Mutations in a nanobody against a Mesoaciditogaceae anti-sigma factor antagonist

The nanobody covers a mostly helical, largely hydrophobic surface on an anti-sigma factor antagonist from Mesoaciditogaceae. Leucine, valine, isoleucine and methionine side chains make up much of this patch, with serine, threonine and lysine among them. All binding outcomes here come from evaluating the interfaces of predicted structures, so neither structures nor outcomes are measurements.

Target sequence, possibly one domain of the protein: MEIRKNGNDSLAILKGELDAYQSIDFKKRMIEEAINATNKRILVDMTNLSYIDSAGLGALVSLLKRANEGSKEIRFFGMRNNVKKIFELTKLNMIFKIFDTYEEASA

Starting nanobody: QVQLQESGGGLVQPGGSLRLSCAASGSTIRDNVLGWYRQAPGKQREPVAISYFLGLTAYAEPVKGRFTISRDNAQNKVYLQMNSLKPEDTAVYYCWLFDLGRGEESWGQGTQVTVSS

Modelled complex:
């Protein structure tokens, strides 16, 4: 995972898998480097995320809750079809701000 | 196997209140997504209120401010408090659970809510 800063945005770039092992580091880094940053908006690039399980979903929900508590906007983009389907089946798409592209998420 | 049983439906006047209850067995609700859907005559079944883990919730726009979803993890139950009921709320209400570990959804049999003077 790489985190970049630009203006009011923190851009987190995910790769590979978000499972129980990866979720520990993901949450810690997102809190320290994005939630606690001065930037008001967090963009999460999921273009290269190939797999997510229930622990990974829990990590994203925890991140959403922490962003809301810190009055930060968080947006997600680039979900592959397998990940997007999981969000639709679980109805997590009702509480996450999900976009197809970086351009849409950053507008 | 997951089983969901609804109760609390009935006939109520406009402006009245009802509380729906759903008892789950075969899965714990604590780590799963649960909620209520409804289906009015001649319409498709639609989400009404969803309870996620960590206390997050979502509501359909027509029910925001009037309906409240809650859960009791110790009793393995989910509730829908329905206030300020309108004739448009008349529907069969279904309890719904998505078991994240199994990747499967489950439905109750439904309970009728009728809002009429």

Residues are numbered sequentially along each chain, without an antibody numbering scheme. In the starting model, the binder's CDR2 lies against two stretches of the target, G58 to K65 and K91 to I95, while CDR3 meets target L89, T90 and K91. Each design mutates the current lead, initially the starting nanobody, and is compared with it.

Design 1. D31G removes an acidic side chain from CDR1, where it has no lasting contact with the target. Predicted binding is essentially unchanged, and the mutation is not kept. The glycine makes no steady contact either, although binder P47 now rests on target M94. This position seems to lie outside the working interface.

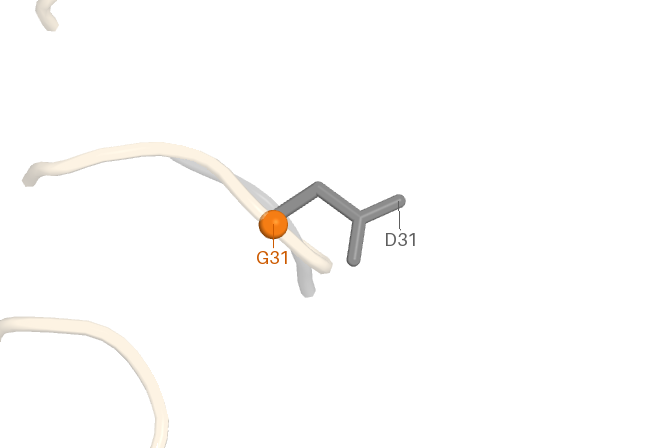
D31G, with no target residue near enough to draw; in the close-ups, the old side chain is gray, the new one orange and target residues blue. These views use one predicted model apiece and draw its polar contacts as dashes; the discussion ignores those that don't recur across predictions.

Design 2. F98L replaces the CDR3 phenylalanine that lies against target L89 and T90 with a smaller, aliphatic residue. Predicted affinity decreases sharply. The complex cannot be modelled with confidence, so the leucine's contacts are unknown. Since leucine is also hydrophobic, the result suggests that the ring's size or flat shape matters.

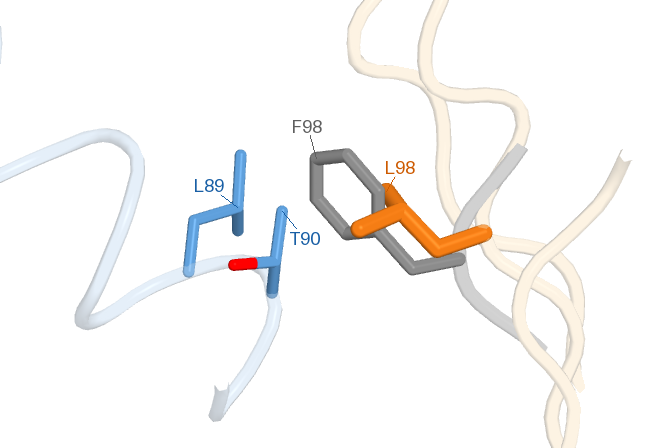
F98L with target L89 and T90.

Design 3. F98I exchanges the same ring, on target L89 and T90, for a side chain that branches close to the backbone. Predicted binding is far weaker. Again no reliable arrangement of the two proteins emerges. Isoleucine, like leucine, probably cannot reproduce the broad face of phenylalanine.

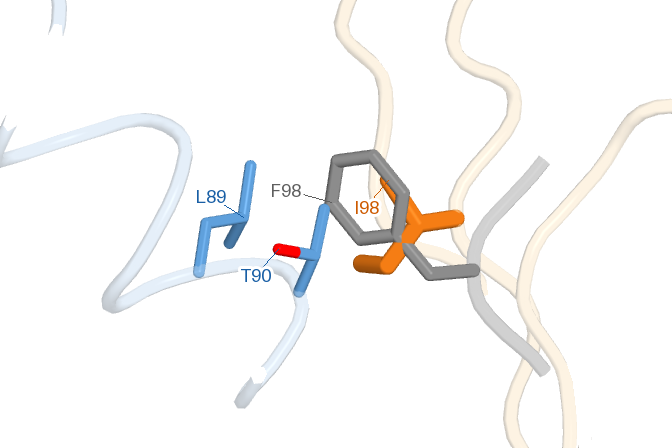
F98I beside target L89 and T90.

Design 4. L100A shortens a CDR3 leucine that only grazes target S54, L57 and T90. The modelled interface deteriorates severely. The variant has no trustworthy placement on the target, and the leucine's light contacts do not explain so large a loss. It may support the shape of CDR3 or shield neighbouring contacts from water.

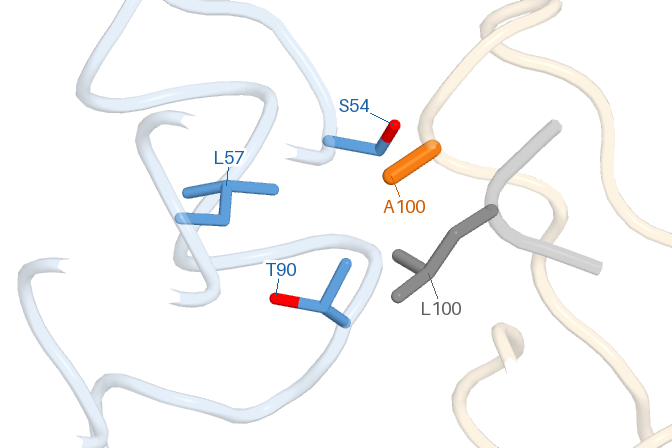
L100A with target S54, L57 and T90.

Design 5. Y52R puts a positive charge in CDR2, in place of a tyrosine that sits against target K91, L92 and I95 and hydrogen-bonds to the K91 backbone. Predicted binding is greatly reduced. The model leaves the binding mode uncertain. A flexible, charged side chain is plausibly a poor match for a site formed by leucine, isoleucine and a lysine of like charge.

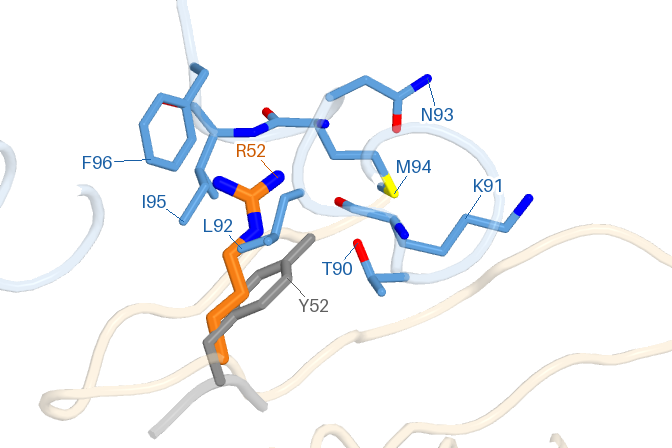
Y52R, overlaid on the pose of the earlier design, with target residues T90 through F96.

Design 6. F53Y adds a hydroxyl to the CDR2 ring that rests on target G58 and V61. Predicted affinity decreases, and the starting nanobody remains the current lead. The tyrosine still touches G58 and gains a hydrogen bond to its backbone, but loses V61. Accommodating the longer, more polar side chain against this helix may cost more than the bond returns.

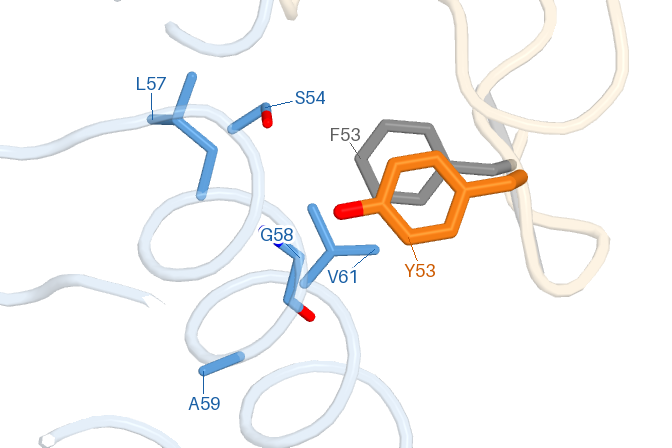
F53Y with target S54, L57, G58, A59 and V61.

Design 7. T57K lengthens and charges a CDR2 residue that just brushes target I95. There is no appreciable change in predicted binding, so threonine stays. Lysine has the same marginal contact with I95, and its charge probably remains in solvent.

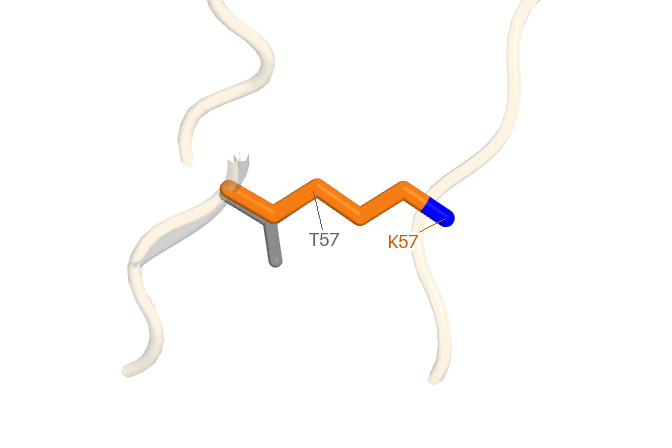
T57K, with no target residue close enough to be shown.

Design 8. Y52F removes the hydroxyl from the tyrosine that contacts target K91, L92 and I95 and bonds to the K91 backbone. The modelled interface improves, making this the current lead. Phenylalanine keeps the packing against those residues without the hydrogen bond. Together with Y52R, this suggests that the site favors a nonpolar ring. A partly buried hydroxyl must give up its bonds to water, and its bond to the target may not repay that cost.

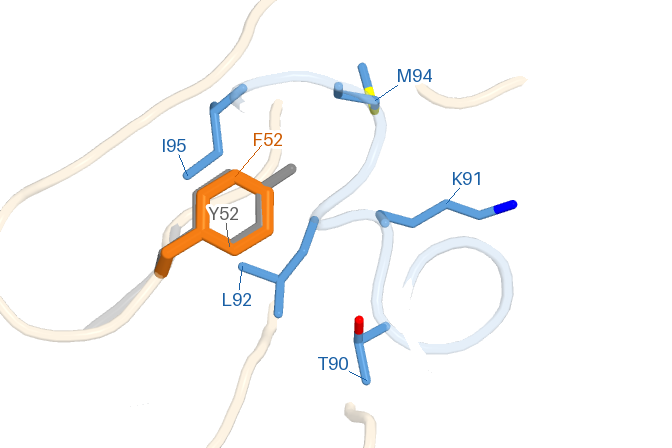
Y52F among target T90, K91, L92, M94 and I95.

Design 9. W96V, made on the Y52F lead, swaps the CDR3 tryptophan covering target T90 and K91 for a small hydrophobic residue. Predicted binding is much weaker. No dependable model of the complex results. Valine is probably too short to replace an indole ring, which can lie across both a threonine and the hydrocarbon part of a lysine.

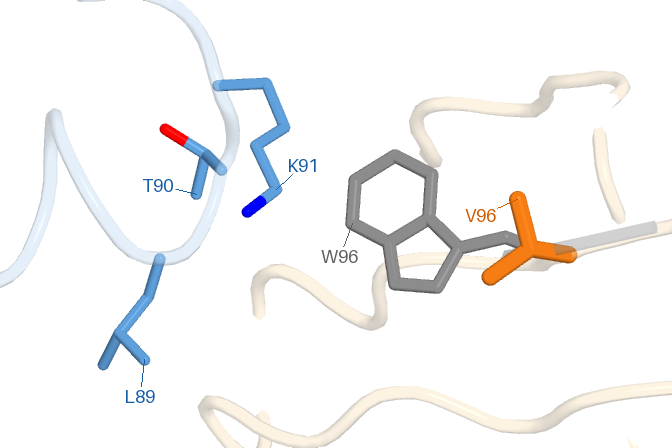
W96V with target L89, T90 and K91.

Design 10. W96D replaces that tryptophan, on target T90 and K91, with a short acidic side chain. Predicted affinity decreases steeply. Aspartate makes no persistent contact with the target, although binder L100 settles onto target T90. No salt bridge to K91 appears, so an opposite charge nearby seems to be no substitute for the lost ring surface.

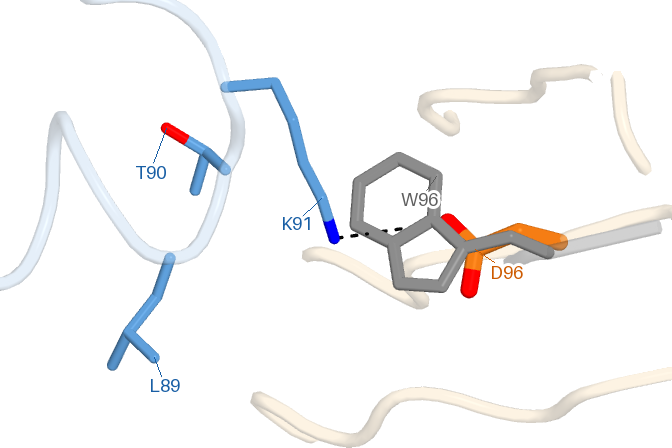
W96D beside target L89, T90 and K91.

Design 11. F98A cuts the ring on target L89 and T90 back to a methyl group. The modelled interface deteriorates greatly. Alanine still touches both residues, but the surrounding contacts rearrange. Binder V33 and L100 close onto target T90, and L100 also meets target L57. Meanwhile binder F53, L56 and A58 lose target G58, L64 and M94, respectively. The ring may help seat the whole nanobody, so touching the same partners with a smaller group is not enough.

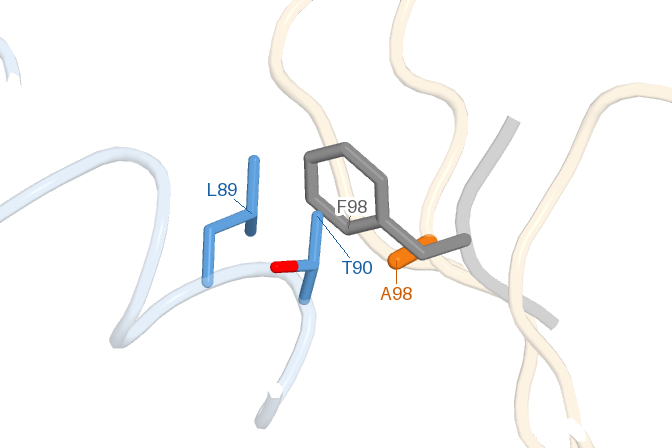
F98A with target L89 and T90.

Design 12. F98G removes the side chain facing target L89 and T90 altogether. Predicted binding is reduced by a wide margin. Glycine has no stable contact, and new packing of binder L100 on target L57 and T90 does not compensate. Glycine may also loosen the loop, but the feature shared with the leucine, isoleucine and alanine variants is the missing aromatic ring.

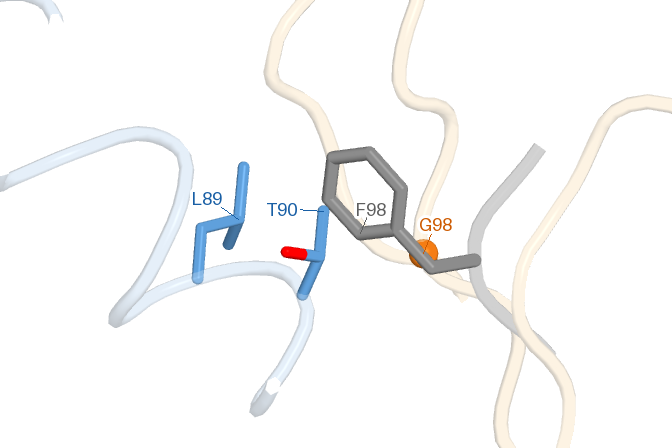
F98G near target L89 and T90.

Design 13. L54Q makes a CDR2 residue polar; the leucine lies on target V61 and S62, and its backbone hydrogen-bonds to target K65. Predicted affinity stays about level, and the Y52F design remains the current lead. Glutamine retains those contacts and adds hydrogen bonds to the backbone of target G58 and S62, while binder L56 gains contact with target K65. The new bonds may simply offset the cost of taking an amide out of water.

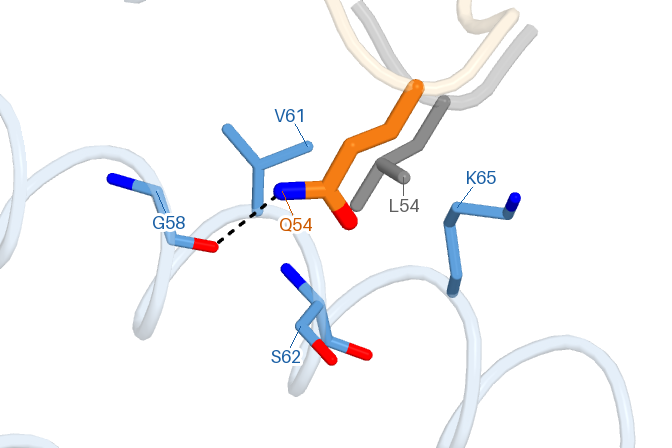
L54Q with target G58, V61, S62 and K65.

Design 14. F53P introduces proline into CDR2, replacing a ring that in the current lead contacts target L57, G58 and V61. Predicted binding is stronger, and F53P joins Y52F in the current lead. Proline only skims V61. Elsewhere, binder L54 gains packing on target K65 and binder L100 on target T90, while binder L56 leaves target V61. Proline may stiffen the loop in a useful shape, or removing bulk may let its neighbours settle. Either reading is compatible with the weaker prediction for tyrosine, which is larger and adds no such backbone restraint.

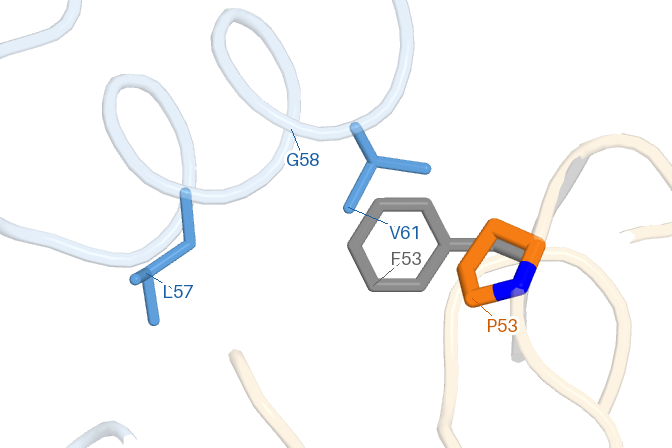
F53P with target L57, G58 and V61.

Design 15. V33Y enlarges a CDR1 valine that lightly touches target T90. Predicted binding is far weaker than for the current lead. Tyrosine reaches target T90 and L92, but binder L54 loses target V61 and binder L100 loses target T90. The ring probably crowds the space between the loops and displaces existing contacts.

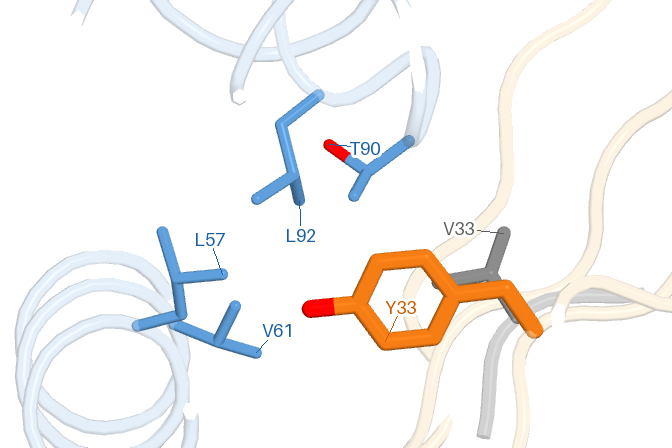
V33Y among target L57, V61, T90 and L92.

Design 16. G103M adds a long hydrophobic side chain in CDR3, where glycine has no regular contact with the target. Predicted affinity increases, and the mutation is carried forward with Y52F and F53P. Methionine packs against target I86. Its flexible chain likely extends the interface onto this nonpolar residue without disturbing the established contacts.

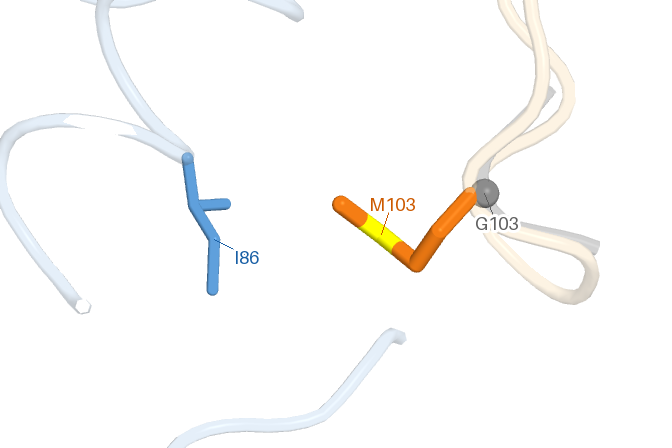
G103M with target I86.

Design 17. W96Q substitutes a neutral, polar side chain for the tryptophan on target T90 and K91. The modelled interface deteriorates markedly, and the mutation is dropped. Glutamine hydrogen-bonds to the backbone of target L89, the nanobody shifts position, and binder Y37 comes to rest on target K91. As with valine and aspartate, the likely problem is the loss of the broad indole surface.

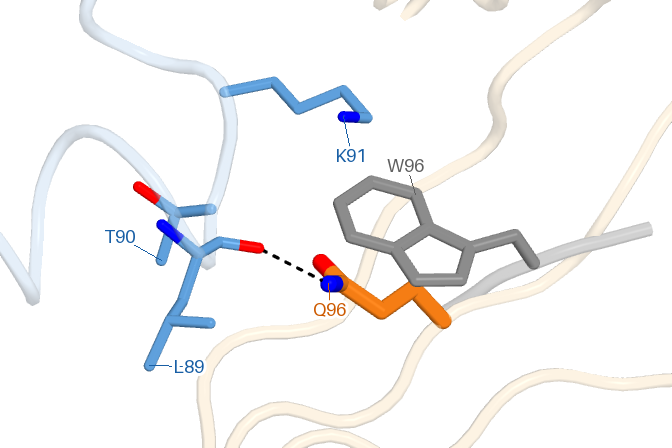
W96Q with target L89, T90 and K91.

The best design overall is design 16, which combines Y52F, F53P and G103M. Its predicted binding is far stronger than that of the starting nanobody, and its interface is modelled with confidence.

Final nanobody: QVQLQESGGGLVQPGGSLRLSCAASGSTIRDNVLGWYRQAPGKQREPVAISFPLGLTAYAEPVKGRFTISRDNAQNKVYLQMNSLKPEDTAVYYCWLFDLGRMEESWGQGTQVTVSS

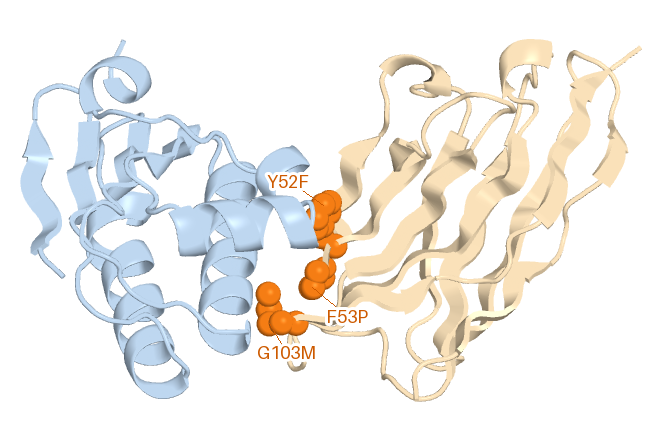
The whole final complex, with the target pale blue, the binder pale orange and the side chains that differ from the start as orange spheres.

The predictions favor a binder that covers target L89 to I95 with aromatic rings: W96 on target T90 and K91, F98 on target L89 and T90, and F52 on target K91, L92 and I95. Binder L100 is worth keeping beside target T90, and a long nonpolar residue such as M103 adds contact with target I86. Binder position 53 favors compact, rigid proline over either ring. Position 54 accepts leucine or glutamine against target V61 and S62, with its backbone bonded to target K65. Binder I50 and A58 on target M94, and binder L56 on target L64 and I95, complete the modelled interface but are untested by mutation. The mutations tried at binder positions 31 and 57 make little difference.

The predictions argue against shrinking binder residues 96, 98 or 100, putting arginine at 52, or placing tyrosine at 33 or 53. None of the new hydrogen bonds to the target backbone improves predicted binding, whereas a mutation that removes such a bond does. On this surface, the models favor well-fitted nonpolar packing over added polar contacts.